The target is a four-helix bundle protein from an unclassified member of the Elusimicrobiota, and the sequence used here may be just one domain of it.

Target sequence: MSNDLDVITKTYDLILWCLPQIIKFPKTHRFTIGEKLENLLFDILGNLIEAKYTKNKMEILARTNIQLEKFRYFVRICKDMKFINIDRYEYLSRQINDIGNLIGGWLRQQHHQKGIG

The site is a helical surface where aromatic and aliphatic side chains lie among charged and polar ones. Our binder is a 94-residue miniprotein.

Starting sequence: MKKLSKFTKARIKKFKKMGGSEDIAEAPELADKKLIKFFLPGASDKFVDELLAALKKENPDPEEIKKIIEKYEGELKTPNSPFLNFLIEEAANQ

In silico complex, binder last:
């Protein structure tokens, strides 16, 4: 998987994995930090889809990287508050890294195409 | 992976291997519905349900997807959104 569909697919898979976890958060946190996690993931997916159909992708992808870092910090908070165990935190961390690497590859591809054609 | 339903099934199987958690398998329908409602704010449950049903067919028909979008056009704030284009293209399976 080495194209824009690969990162969209990976992000969609992460959403499907996360939503059942968030539903199980304690009620007092589900509609606060849980909803923030959901919205961050949905925004990331939406930005990646938008990037697919936008010629100037660099600003969108840079914005998506910032959202991915926000998501990483919220995930750490969820681990520290014990909403997710260490195994789930490590899995999430790997997925975040993989998505970040795919975005980075997409950004480098954009610079290369502009410079060389 | 070209269809949302195949996409969901294959990914549930993969996620079970990564953690063995039944959590992964419990909400694919809920996740899809939440996702569509996020990108189509104001869309009725009927619109979302019809769209999901069409997308989950073994061989989604992009003309059926377009007709559903046209049927519920009054609920859309942006009828030519990138999300809708993405859904049509996923059905078309170029």
């Amino acid at each position: 998987m080495s194209n824009d569909l690969d990162v969209i697919t990976k992000t969609y898979d992460l959403i499907l994995w996360c939503l059942p976890q968030i539903i199980k958060f304690p009620k007092t946190h589900r509609f606060t930090i849980g909803e923030k996690l959901e919205n961050l993931l949905f925004d990331i997916l939406g930005n990646l889809i938008e990037a697919k159909y936008t010629k100037n992708k660099m600003e969108i992808l840079a914005r998506t990287n910032i959202q991915l870092e926000k998501f990483r910090y919220f995930v750490r908070i969820c681990k520290d508050m014990k909403f997710i165990n260490i195994d789930r935190y490590e899995y999430l961390s790997r997925q975040i890294n993989d998505i970040g690497n795919l975005i980075g590859g997409w950004l480098r591809q954009q610079h290369h195409q502009k410079g060389i054609g | 992976m070209k269809k949302l339903s195949k996409f969901t099934k294959a990914r549930i199987k993969k996620f079970k291997k990564m953690g063995g958690s039944e959590d992964i398998a419990e909400a694919p329908e809920l996740a899809d519905k939440k996702l569509i409602k996020f990108f189509l704010p104001g869309a009725s449950d009927k619109f979302v349900d019809e769209l999901l049903a069409a997308l989950k067919k073994e061989n989604p028909d992009p003309e059926e997807i377009k007709k559903i979008i046209e049927k519920y056009e009054g609920e859309l704030k942006t009828p030519n959104s990138p999300f809708l284009n993405f859904l049509i293209e996923e059905a078309a399976n170029q």

All structures here are models, and every effect on binding is a prediction from scoring them, not a measurement. Each mutant is compared with the parent sequence, meaning the best design up to that point.

We begin with three binder mutations: K to I at position 3, D to E at position 32 and E to D at position 89. The starting design has no reliable pose, so the old residues have no assignable contacts. The mutant ranks better and becomes the parent sequence. Its I3 packs against target I8 and Y12, E32 grazes target Y12 and L16, and D89 hydrogen-bonds to target Y53. A hydrophobic contact and a polar one may together settle the pose, but their contributions cannot be separated.

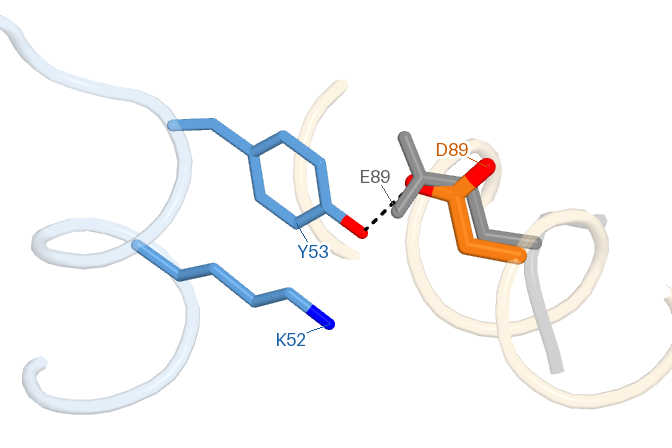
E to D at binder position 89, with the old side chain gray, the new one orange, and target K52 and Y53 blue. In every panel, a dashed line is a polar contact in that particular model; the text counts only contacts that most of the models share.

Next come R to Q at position 11, F to V at position 38 and F to I at position 39. Binder R11 forms a salt bridge with target D13, both phenylalanines touch target F42, and F39 also reaches target L45 and G46. The predicted effect is negative, so the parent sequence stays. No dependable pose remains, plausibly because a charge pair and two broad rings are removed together.

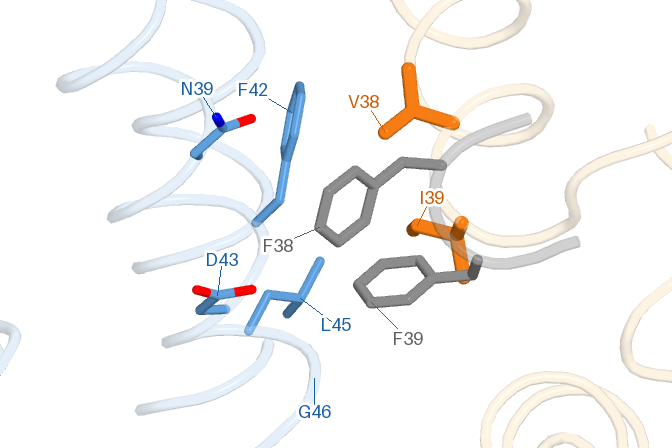
F to I at binder position 39 and F to V at position 38, with target N39, F42, D43, L45 and G46.

Now take F to W at position 38 alone, where the old ring rests on target F42. The calculation finds little difference, and the mutation is not kept. Binder W38 touches target F42 and D43, while binder F39 loses its contact with F42. The larger ring seems to redistribute the packing without improving it.

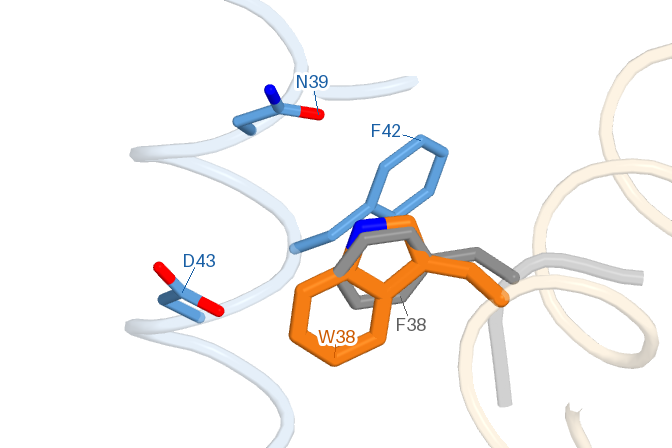
F to W at binder position 38, with target N39, F42 and D43.

Another mutant pairs A to Y at position 27 with F to I at position 86. Binder A27 lies against target P20, and binder F86 against target I8, I49 and Y53. It comes out far behind in the prediction and is dropped. The model cannot place it reliably. Tyrosine may crowd the loop, or isoleucine may fail to span the surface the ring covered.

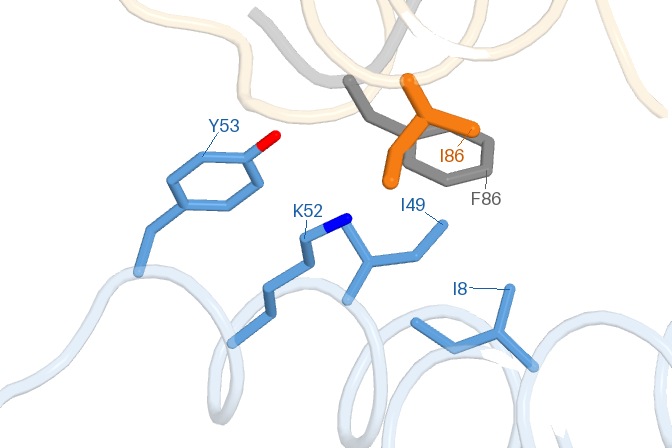
F to I at binder position 86, with target I8, I49, K52 and Y53.

Consider K to R at position 6 with I to A at position 24. Binder K6 only brushes target T9, and binder I24 brushes target L16, W17 and P20. The mutant ranks about level, leaving the parent sequence in place. Neither new residue keeps a consistent target contact, which suggests that these light touches contribute little here.

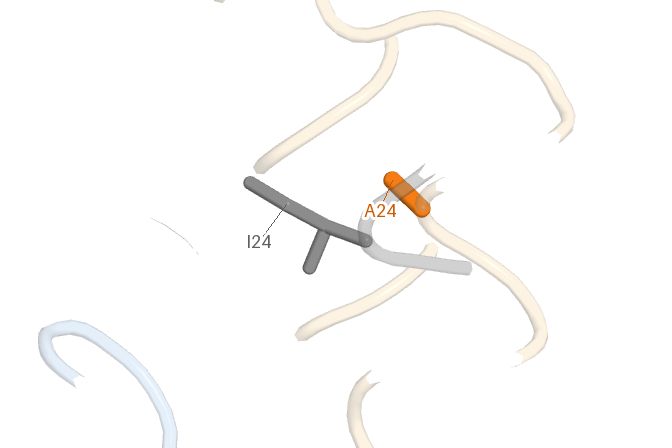
I to A at binder position 24, with the old binder overlaid on the new pose and no target residue near enough to draw.

The following mutant has K to I at position 6, F to M at position 15 and F to L at position 86. Binder K6 skims target T9, F15 covers target D13 and L16, and F86 meets target I8, I49 and Y53. Inferior by the score, it is set aside. Its pose is uncertain. The replacements for both rings are hydrophobic, so shape may matter too, though no single mutation can be blamed.

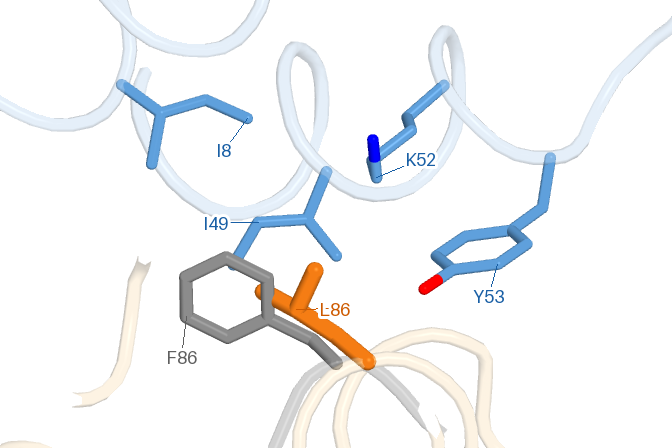
F to L at binder position 86, with target I8, I49, K52 and Y53.

We return to the binder ring on target F42 with F to Q at position 38. The predicted effect is roughly neutral, and the parent sequence is retained. Binder Q38 still packs on F42, while binder K34 loses that contact and binder E32 gains a hydrogen bond to target Y12. Position 38 apparently does not require an aromatic residue.

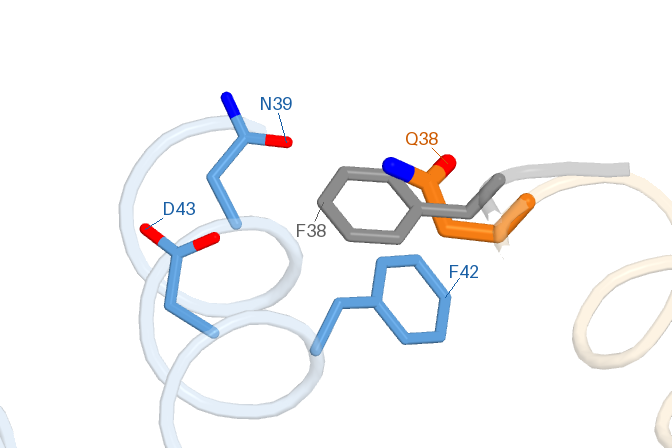
F to Q at binder position 38, with target N39, F42 and D43.

With L to F at position 4, we replace a binder loop residue that packs against target Y12. The calculation favors this mutant, making it the new parent sequence. Yet F4 has no persistent target contact. Elsewhere, binder M18 gains a backbone hydrogen bond to target W17, and binder D23 loses a salt bridge with target K24. The benefit may be indirect, since the local contacts do not explain it.

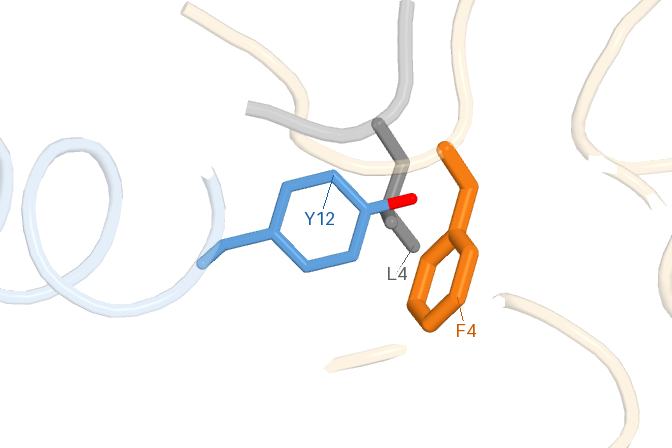
L to F at binder position 4, with target Y12.

Next is A to E at position 27, where the alanine now makes no regular target contact. This mutant ranks worse and is discarded. Binder E27 also finds no partner. The salt bridge from binder D23 to target K24 returns, but binder D89 stops packing on target Y53. A shifted pose may be responsible.

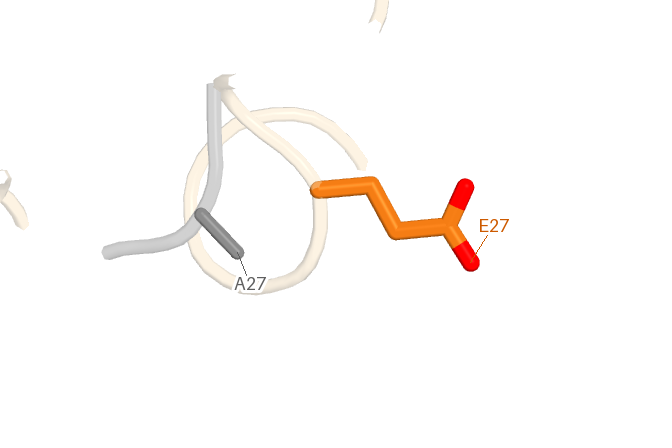
A to E at binder position 27, with the old binder overlaid on the new pose and no target residue within drawing range.

Now combine I to L at position 3, T to S at position 8 and L to E at position 30. Only binder I3 steadily touches the target, packing on T9 and Y12 with a backbone hydrogen bond to Y12. The prediction is essentially a tie, so nothing is carried forward. Binder L3 reproduces those contacts, and S8 and E30 stay clear. Binder A31 gains packing on target L19, while binder M18 loses its hydrogen bond to target W17. Either aliphatic residue appears to serve at position 3.

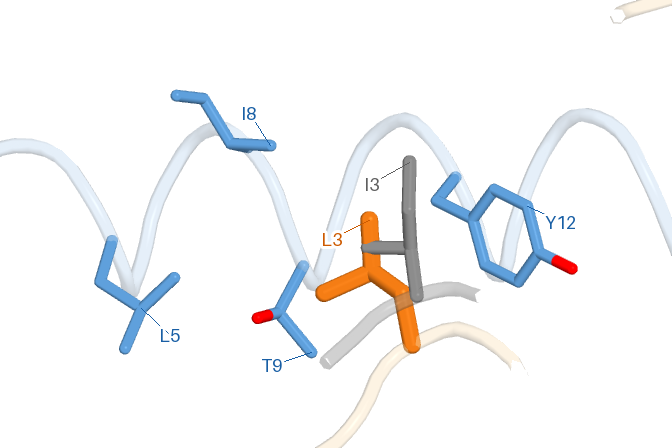
I to L at binder position 3, with target L5, I8, T9 and Y12.

Take M to D at position 1 together with K to R at position 14. Binder M1 grazes target T9, and binder K14 has no lasting target contact. The mutant comes out far ahead in the prediction and takes over as the parent sequence. Binder D1 makes a backbone hydrogen bond to target T9, while R14 remains unengaged. Binder E32, F38 and P82 gain packing on target Y12, D43 and Y53 respectively, although binder F39 leaves target F42. The whole binder may sit more snugly, but neither mutation can be credited alone.

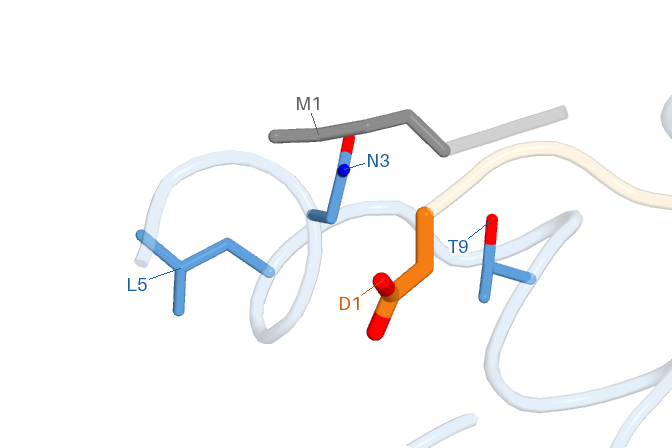
M to D at binder position 1, with target N3, L5 and T9.

The next mutations are S to D at position 5, M to Y at position 18 and F to R at position 38. Binder S5 has no regular partner, M18 packs on target Y91 and has a backbone hydrogen bond to target W17, and F38 touches target F42 and D43. The calculation strongly disfavors the mutant, and it is not adopted. Binder R38 keeps the F42 contact, forms a salt bridge with target D43 and hydrogen-bonds to target N39. Binder R14 and D23 also gain salt bridges. However, binder positions 1 and 18 lose their backbone hydrogen bonds, and binder F7 and I24 come off target Y12 and L16. The added charge pairs seem not to compensate.

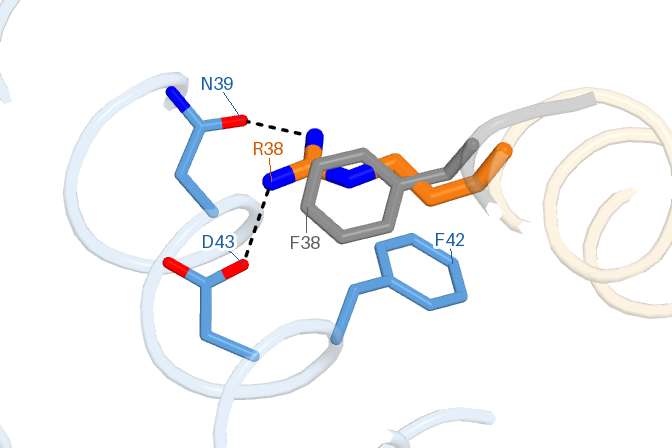
F to R at binder position 38, with target N39, F42 and D43.

Another combination is M to Y at position 18, A to L at position 31 and K to Y at position 34. Binder M18 engages target W17 and Y91, A31 lightly touches target L16 and L19, and K34 pairs with target E38 while lying on F42. It ranks much worse, and the parent sequence stands. No reliable pose emerges. Added bulk and the removal of a salt bridge are both possible causes.

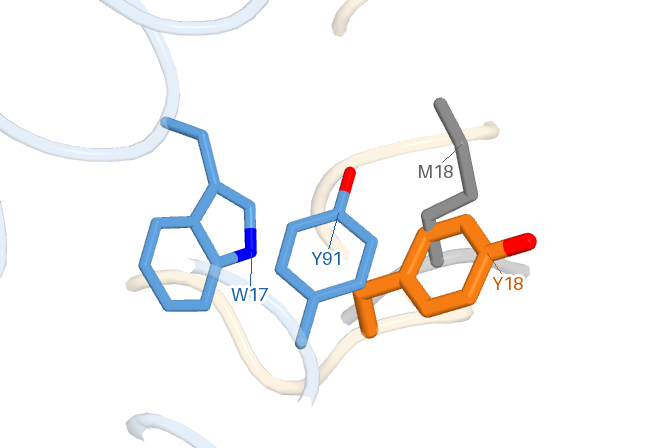
M to Y at binder position 18, with target W17 and Y91.

Now consider A to K at position 31, P to G at position 82 and F to R at position 83. Binder A31 skims target L16 and L19, P82 rests on target E50 and Y53, and F83 on target I49. The predicted effect is strongly negative, so these mutations are left behind. The pose becomes uncertain. Charges beside hydrophobic residues may be costly, and glycine offers neither the packing surface nor the rigidity of proline.

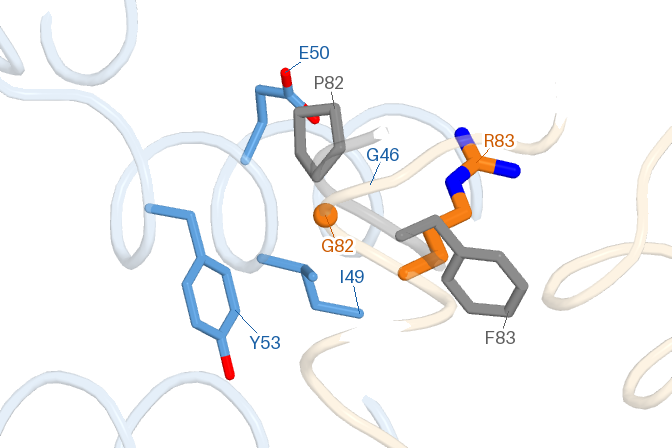
P to G at binder position 82 and F to R at position 83, with target G46, I49, E50 and Y53.

The single mutation G to K at position 19 alters a binder loop residue that just reaches target W17 and R88. By the score it is far inferior, and the glycine stays. Binder K19 touches target D87. Binder M18 gains packing on target W17 but loses its backbone hydrogen bond there, and binder D23 pairs with target K24. Binder D1 and I24 lose their hold on target T9 and P20. The loop may need glycine's small size or unusual backbone angles.

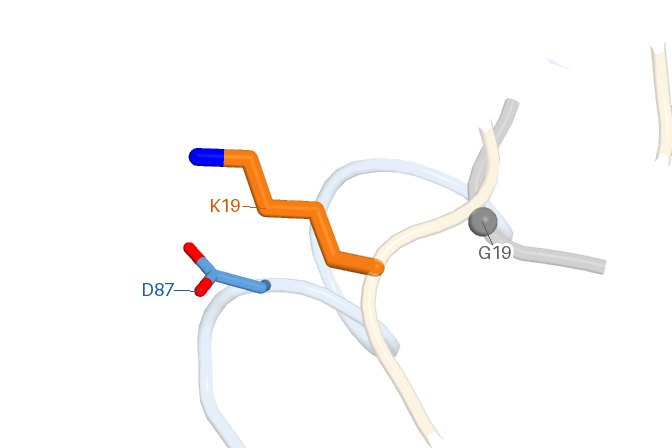
G to K at binder position 19, with the old binder overlaid on the new pose and target D87 drawn.

We turn to P to D at position 28 with F to I at position 39. Binder P28 brushes target Y12 and L16, and binder F39 packs on target L45 and G46. This mutant comes out behind in the prediction and is not kept. Binder D28 packs on L16 and hydrogen-bonds to Y12, but binder E32 loses its own bond to that tyrosine and binder F7 its packing there. Binder I39 reaches only G46, and binder I24 leaves target P20. The result may reflect one hydrogen bond traded for another while packing is lost.

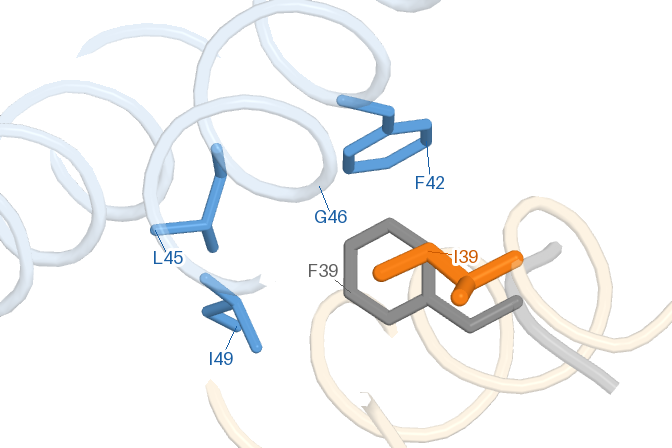
F to I at binder position 39, with target F42, L45, G46 and I49.

The best design overall is therefore the mutant that introduced D1 and R14, which also inherits I3, F4, E32 and D89. It ranks far better than the start, and its interface is predicted with confidence.

Final sequence: DKIFSKFTKARIKRFKKMGGSEDIAEAPELAEKKLIKFFLPGASDKFVDELLAALKKENPDPEEIKKIIEKYEGELKTPNSPFLNFLIDEAANQ

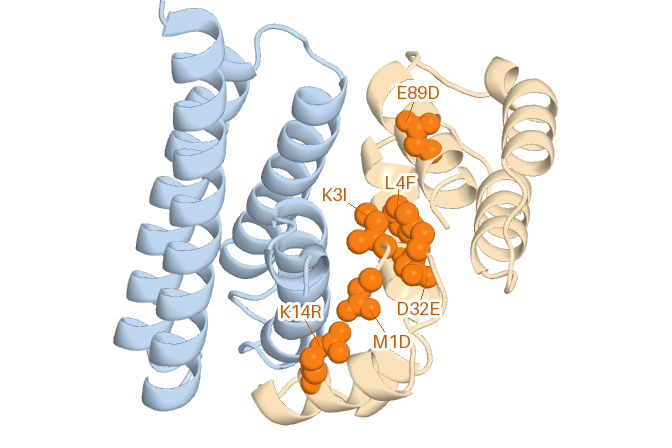
The final complex, with the target pale blue, the binder pale orange, and side chains that differ from the start as orange spheres.

For this target, the predictions favor broad hydrophobic coverage with polar contacts around it. Target Y12 is met by an aliphatic residue at binder position 3, along with binder F7, L35 and the hydrogen-bonding E32. Binder F15 covers target L16 and W17, and binder L35 and F39 share the patch around target F42, L45 and G46. Binder P82, F83 and F86 cover the region around target I49 and Y53, with binder D89 hydrogen-bonding to that tyrosine. The favored model also has salt bridges from binder R11 and K34 to target D13 and E38, and backbone hydrogen bonds from binder D1 and M18 to target T9 and W17.

Binder position 38 tolerates F, W or Q, whereas the calculation argues against lysine in place of G19 and glutamate in place of A27. It also disfavors the mutants that replace binder F15, F39, F83 or F86, or enlarge M18 or A31, although those mutations always come with others. The predictions advise keeping these residues and avoiding new charge pairs that come at the expense of existing packing and backbone hydrogen bonds.